# Shaping a minibinder against cytochrome c

The target was a cytochrome c, a member of a family of heme-carrying proteins, and the starting design was a 93-residue minibinder.

Target sequence: MKFRYAIALPVAALLSSCGQQPEVSMKDFMAKQVQPTAQTYWDAVQFINDETGVHDIYPKTDADWEKTRKAAEDMRKFGELLQTDAYAKGRNPDWKQFAQGLVDISKQAEQAAKDKSADKVFEVGGTMYSVCSACHTIYPPPVPASTPIPNTGGAPG

Starting binder: MLTLSEALDLVEDSGDPVVIEFPPDDDDDDDDAIAVVTKDPDGNLIITFYPNDFYFDDDDILRKLRQLLADRDRRIVKVKRNGPYLQVYIPPR

Computed backbone of the complex, before any changes:
């Protein structure tokens, strides 16, 4: 009769346990993991000006700040994963330089959330976008962006 | 070439997104913002500006945008900075 242990299944632990990892395509990795995680970080802070005045949106609860911190932590891990042979083998050396740039800015992004500084989260989020954009200029993603990214859906001239 | 006003009209009529460079036909080749015009469910046109390294100042973007819209019977009702994005809301005609 007795039941129920919560089934704790941290799926992410499976990726690191055997030394050989299942290949996740670059397309799926960017579209299903990287982009939504970055978007979570970017959505944390918004400044709105309309006819009623200025309205600021920012993390307010400890849970909000932890969600923001976790997104930055995951972005750092993605930058590290991009440097492994699974993703970096056969690419020019600048691939790892771009990925290291993501690692570095993601550490700052995590610290901004730990500091509970909406201004820092906003500023670092903008820099993180520039890091993504710089890499995508050289290594354009094959997947149409699920959120607005430069060069989506343009009309011909 | 597609002007800002033509892009707004096209998106309003079709509902399909349009990508533009901003300011259009301006002097600087690397300072232009990248923007996408979309339509929300309420019929508002949303211009989403994507920053580049050379053009960070929202006030400059908004000043130029207001200038371009002044002769077209369009107005801005809302400005939102959402993370790296500047979003500008323009109601339907």
């Amino acid at each position: 009769m007795k039941f129920r242990y919560a089934i704790a299944l941290p799926v992410a632990a499976l990726l690191s346990s055997c030394g050989q990892q299942p290949e996740v395509s670059m397309k799926d990795f960017m579209a299903k993991q990287v982009q939504p995680t970055a978007q979570t970080y970017w959505d944390a802070v918004q400044f709105i000006n309309d006819e009623t005045g200025v309205h600021d949106i920012y993390p307010k609860t400890d849970a909000d700040w932890e969600k923001t911190r976790k997104a930055a932590e995951d972005m750092r891990k993605f930058g590290e994963l991009l440097q492994t042979d699974a993703y970096a083998k056969g690419r020019n050396p600048d691939w790892k330089q771009f990925a290291q740039g993501l690692v570095d800015i993601s550490k700052q992004a995590e610290q901004a959330a730990k500091d509970k500084s909406a201004d820092k989260v906003f500023e670092v989020g903008g820099t993180m976008y520039s890091v993504c954009s710089a890499c995508h200029t050289i290594y354009p993603p094959p997947v149409p962006a699920s959120t607005p990214i430069p060069n989506t859906g343009g009309a011909p001239g | 070439m597609l002007t800002l006003s033509e892009a707004l009209d096209l998106v309003e009529d079709s509902g399909d997104p349009v990508v533009i460079e901003f300011p259009p036909d301006d002097d600087d080749d690397d300072d232009d913002a990248i923007a996408v015009v979309t339509k929300d469910p309420d019929g508002n046109l949303i211009i989403t500006f994507y920053p580049n390294d050379f053009y960070f100042d929202d006030d400059d973007i908004l000043r130029k945008l207001r200038q371009l819209l002044a002769d077209r019977d369009r107005r801005i009702v809302k400005v939102k900075r959402n993370g790296p994005y500047l979003q500008v809301y323009i109601p339907p005609r």

The target's site combined a strand running from Gln46 to Asn49, a helical surface bearing the aromatic residues Trp42, Phe122 and Tyr129, and a loop around Pro148. The binder's fourth strand paired with the target strand through backbone hydrogen bonds, while two binder loops rested against target Tyr129.

Every structure and binding effect described here was predicted by computation, not measured.

## 1. p.Lys80Val and p.Arg81Thr

On the binder's fourth strand, Lys80 lay against target Ile48, while Arg81 touched target Phe47 and Phe122 and shared a backbone hydrogen bond with Phe47. It would seem that the two mutations left predicted affinity higher, and this mutant became the current lead.

The binder shifted, with Val80 touching target Gln46 and Ile48, and Thr81 keeping only the backbone bond. Valine suits strands and hydrophobic neighbours, which may have helped, but neither mutation was tested alone here.

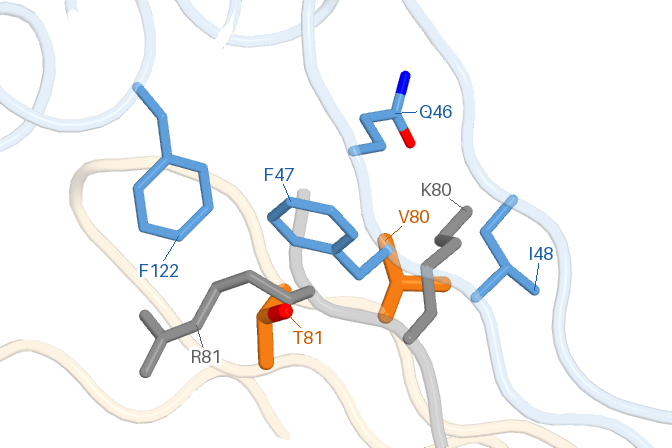
Mutations p.Lys80Val and p.Arg81Thr, with old side chains in gray, new ones in orange, and target Gln46, Phe47, Ile48 and Phe122 in blue. Each close-up shows one of several predicted models, with close polar atoms joined by dashes; a bond that most other predictions lack is treated as absent in the text.

## 2. p.Asn52Glu and p.Pro84Ala

In the binder's loops, Asn52 had no stable target contact, and Pro84 rested on target Trp42 and Tyr129. Think of this pair as an upgrade to predicted binding; both mutations were carried into the current lead.

Ala84 kept proline's partners, Glu52 settled against target Gly126 and Tyr129, and binder Asp53 gained a hydrogen bond to that tyrosine. The loops may have fitted the helical surface better, though the credit could not be divided.

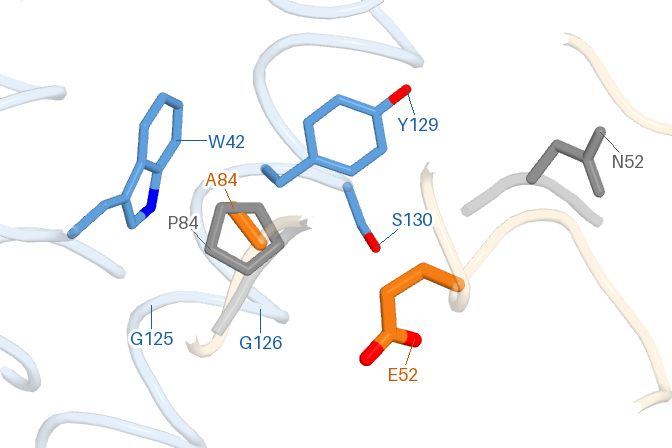
Mutations p.Asn52Glu and p.Pro84Ala with target Trp42, Gly126 and Tyr129.

## 3. p.Val36Leu and p.Tyr50Ser

Val36, on the binder's second strand, grazed target Thr152. Binder loop residue Tyr50 touched target Tyr129 and Pro150 and hydrogen-bonded to the backbone of target Ile149. In this mutant, modelled recognition of the target was essentially intact, and the current lead stayed.

Leu36 brushed target Ile149, and Ser50 kept only the Tyr129 contact. Gains elsewhere, including a hydrogen bond from binder Glu52 to target Ser133, may have offset the losses.

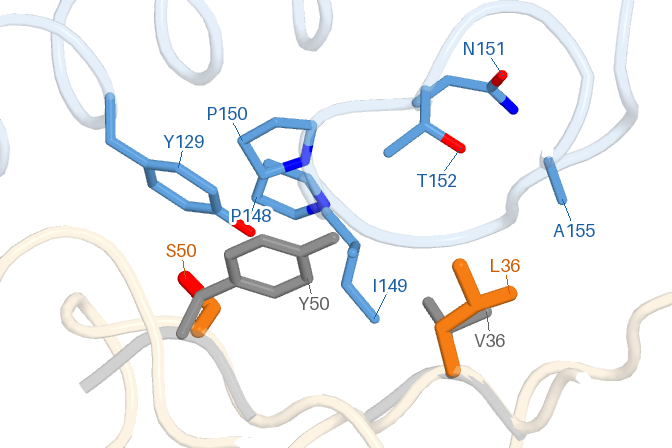
Mutations p.Val36Leu and p.Tyr50Ser with target Tyr129, Ile149, Pro150 and Thr152.

## 4. p.Glu52Leu

Binder Glu52 lay against target Gly126 and Tyr129. Under p.Glu52Leu, computed affinity hardly moved, and the mutation was not kept.

Leucine only skimmed target Ser133, and binder Asp53 lost its hydrogen bond, while binder Pro51 gained contact with target Tyr129. The loop apparently had more than one workable arrangement.

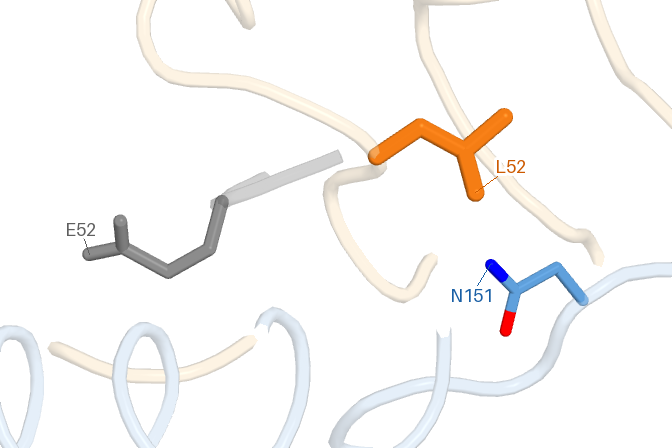
Mutation p.Glu52Leu near target Asn151, with the old binder overlaid on the new pose.

## 5. p.Glu52Trp and p.Gly83Leu

Both binder loop residues met target Gly126: Gly83 through a backbone hydrogen bond, and Glu52 through packing that extended to target Tyr129. It would seem that these mutations left predicted affinity far lower, and both were dropped.

The mutant could not be placed reliably, so its contacts were unknown. Leucine may have crowded a close backbone approach that glycine allowed, but the bulky tryptophan could also have been responsible.

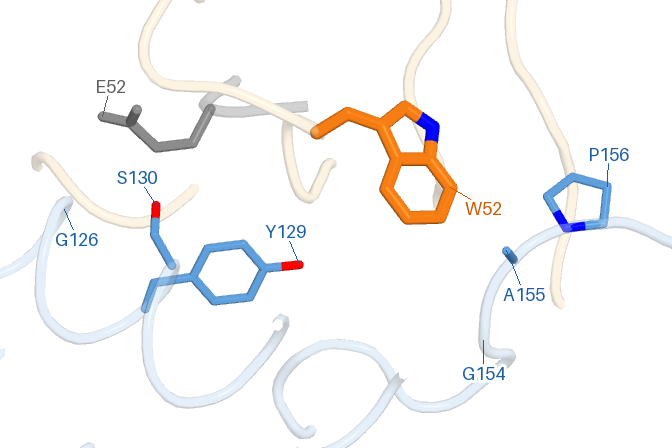
Mutation p.Glu52Trp, overlaid on the earlier design's pose, with target Gly126, Tyr129 and Ser130.

## 6. p.Glu52Arg

This mutation reversed the charge of binder Glu52, beside target Gly126 and Tyr129. Think of it as neutral for predicted binding; the current lead was unchanged.

The binder shifted, and Arg52 made only glancing contact with target Ser133, Pro156 and Gly157. Target Tyr129 hydrogen-bonded to the backbone of binder Pro51 instead of to Asp53, an exchange that may have evened things out.

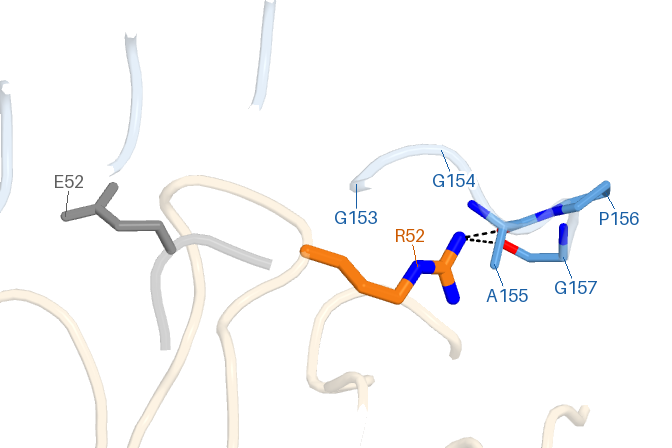
Mutation p.Glu52Arg near target Pro156 and Gly157, with the old binder overlaid on the new pose.

## 7. p.Tyr50Trp

Binder Tyr50 leaned on target Tyr129 and Pro150 and bonded to the backbone of target Ile149. In the p.Tyr50Trp mutant, predicted recognition was about the same, so tyrosine stayed.

Tryptophan kept both packing partners but lost the hydrogen bond, while binder Glu52 gained one to target Ser130. Since serine had also been tolerated, position 50 seemed undemanding.

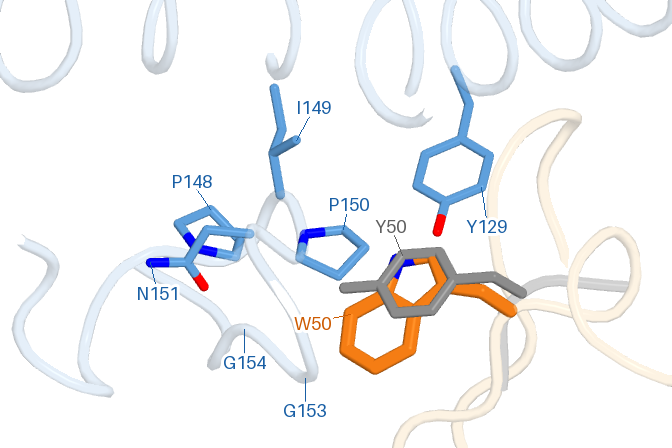
Mutation p.Tyr50Trp with target Tyr129, Ile149 and Pro150.

## 8. p.Lys78Gly and p.Ala84Ser

Lys78, on the binder's fourth strand, lay against target Ile48 and Asp50, and binder Ala84 against target Trp42 and Tyr129. Under these mutations, expected affinity moved sharply downward, and neither was kept.

No dependable bound arrangement emerged. Glycine removes side-chain packing and tends to destabilize strands, while serine would bring a polar group to an aromatic surface. Either could have caused the decline.

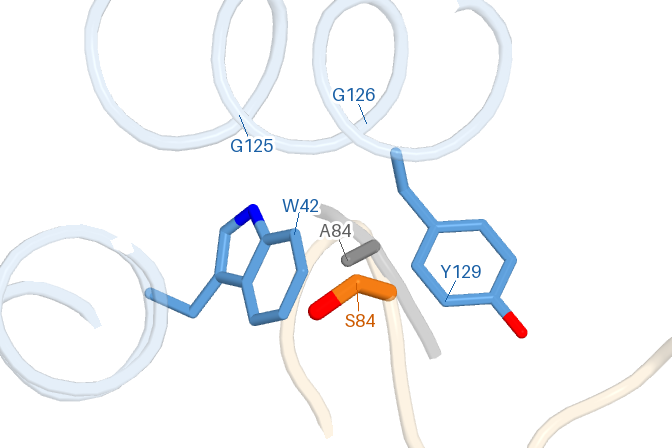
Mutation p.Ala84Ser with target Trp42, Gly125, Gly126 and Tyr129.

## 9. p.Met1Leu and p.Glu52Ser

Met1, at the binder's amino terminus, had no lasting target contact, whereas Glu52 touched target Gly126 and Tyr129. It would seem that the pair left predicted affinity about where it was, and the current lead remained.

Leu1 likewise found no partner, and Ser52 only brushed target Tyr129 and Ser130. Glutamate's packing again appeared dispensable.

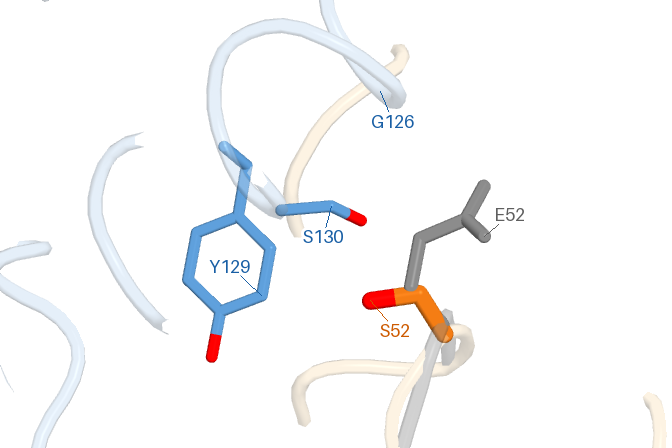
Mutation p.Glu52Ser with target Gly126, Tyr129 and Ser130.

## 10. p.Glu21Met and p.Glu52Gly

Glu21, on the binder's first strand, made no consistent target contact, while binder Glu52 sat on target Gly126 and Tyr129. Think of these mutations as a downgrade to modelled binding; they were left behind.

Neither new residue engaged the target steadily, and binder Asp53 lost its hydrogen bond. Neutral mutants had lost that bond too, so the contacts did not explain the decline. Glycine may have loosened the loop, although an effect of Met21 could not be excluded.

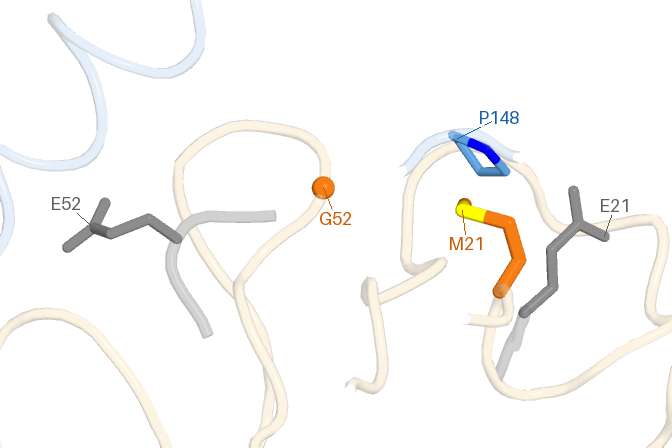
Mutations p.Glu21Met and p.Glu52Gly with target Pro148, the old binder overlaid on the new pose.

## 11. p.Val36Ile

Val36, on the binder's second strand, only just reached target Thr152. In the p.Val36Ile mutant, computed recognition was intact but no better, and valine was retained.

Isoleucine settled against target Pro150. A little extra hydrophobic contact with this target loop seemed to count for little.

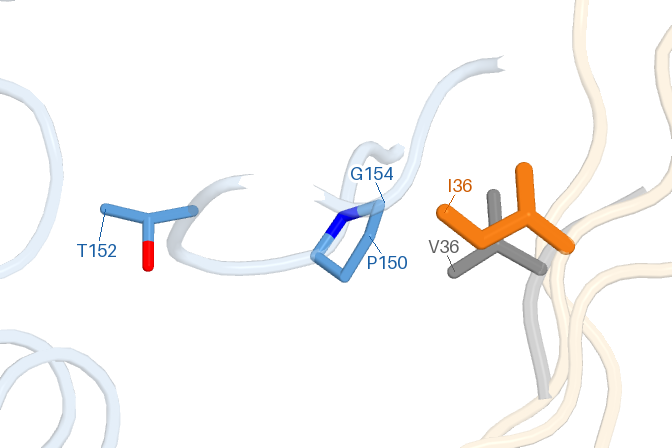
Mutation p.Val36Ile with target Pro150, Thr152 and Gly154.

## 12. p.Lys78Asn and p.Thr81Trp

In the current lead's fourth strand, Lys78 touched target Ile48 and Asp50, while Thr81 bonded to the backbone of target Phe47 and now touched target Phe122. Under these mutations, predicted affinity fell steeply, and the mutant was set aside.

Trp81 kept the backbone bond and contacted both phenylalanines, but Asn78 lost target Ile48, and binder Asp53 lost its hydrogen bond. Both mutants lacking Lys78 had fared very poorly, suggesting that its long chain beside Ile48 and positive charge near Asp50 mattered. Each carried another mutation, however, and tryptophan's bulk may have hurt here.

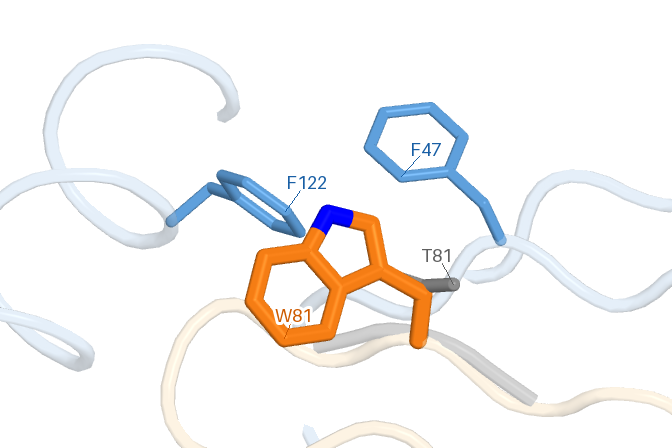
Mutation p.Thr81Trp with target Phe47 and Phe122.

## 13. p.Asp53Tyr and p.Ala84Glu

In the binder's loops, Asp53 hydrogen-bonded to target Tyr129, and Ala84 nestled against target Trp42 and Tyr129. It would seem that the pair left computed affinity lower, so the current lead stood.

The binder shifted, and Tyr53 had no stable partner. Glu84 kept the aromatic contacts and added a hydrogen bond to target Gln39. The cost may have come from placing a charge against those rings, from replacing Asp53, or from both.

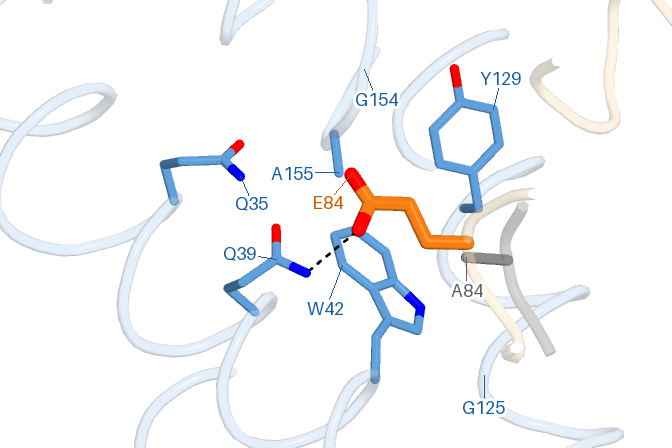
Mutation p.Ala84Glu with target Gln39, Trp42 and Tyr129.

## 14. p.Thr81Arg

Binder Thr81 paired with the backbone of target Phe47 and touched target Phe122; this mutation restored the starting residue. Think of it as an upgrade to predicted binding, and the mutant became the current lead.

Arginine had the same partners, so the contacts alone did not explain the gain. Its long chain and flat, charged tip may have suited the Phe122 ring better. In hindsight, Val80 probably drove the first mutant's improvement, although the background had since changed.

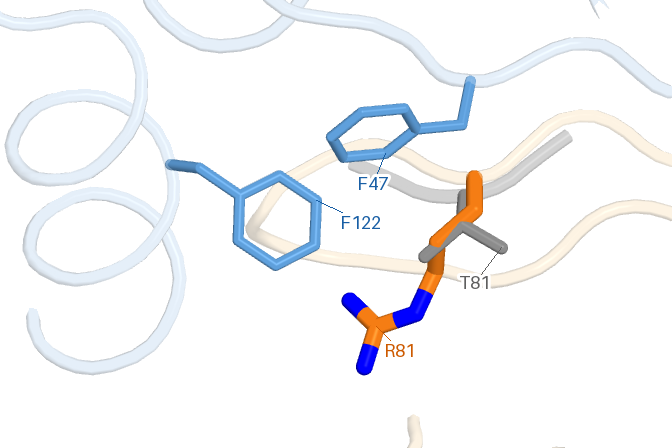
Mutation p.Thr81Arg with target Phe47 and Phe122.

## 15. p.Val19Ala

Val19, on the binder's first strand, lightly touched target Ser146, Thr147 and Pro148. In the p.Val19Ala mutant, predicted recognition was essentially unchanged, and the mutation was not adopted.

Alanine grazed target Thr152 instead. Such faint contacts probably contributed little with either side chain.

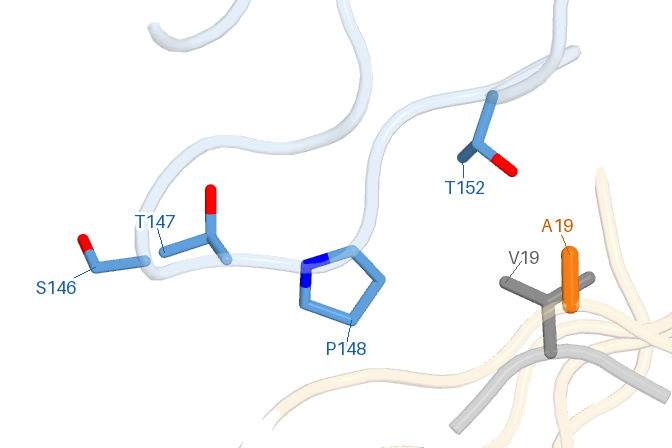
Mutation p.Val19Ala with target Ser146, Thr147, Pro148 and Thr152.

## The resulting design

Mutant 14 was the best overall, with a confidently modelled interface and far better predicted binding than the start. It carried p.Asn52Glu, p.Lys80Val and p.Pro84Ala.

Final binder: MLTLSEALDLVEDSGDPVVIEFPPDDDDDDDDAIAVVTKDPDGNLIITFYPEDFYFDDDDILRKLRQLLADRDRRIVKVVRNGAYLQVYIPPR

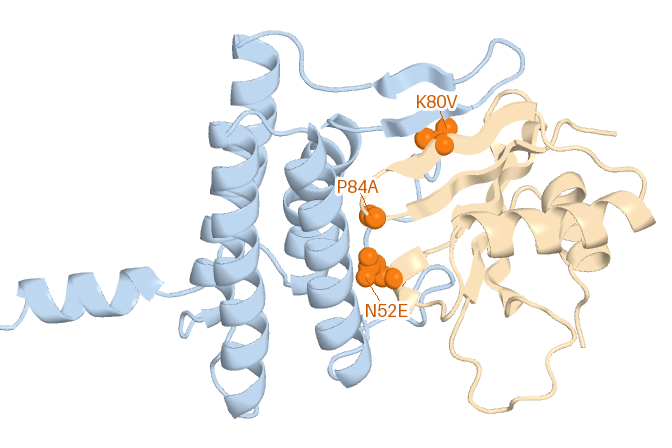
The whole final complex, with the target in pale blue, the binder in pale orange, and side chains that differ from the start as orange spheres.

## What this target wants from a binder

The predictions favored a binder strand paired with the target's, held by backbone bonds from binder Val79 and Arg81 to target Asn49 and Phe47. Along it, they favored lysine at 78 beside target Ile48 and Asp50, a compact hydrophobic valine at 80 against Ile48, and arginine at 81 against target Phe122.

At the helical surface, they favored small binder residues: glycine at 83 beside target Gly126, and alanine at 84 against target Trp42 and Tyr129. Binder Asp53 supplied a hydrogen bond to Tyr129, though that bond was not essential. Binder positions 19, 36 and 50 tolerated the changes tried, and 52 accepted glutamate, leucine, arginine or serine.

The predictions disfavored mutants with a shortened side chain at binder position 78, tryptophan at 81, leucine at 83, a polar or charged residue at 84, tyrosine at 53, or glycine or tryptophan at 52. Each of those warnings came from a double mutant, so the blame on any single residue remained an inference.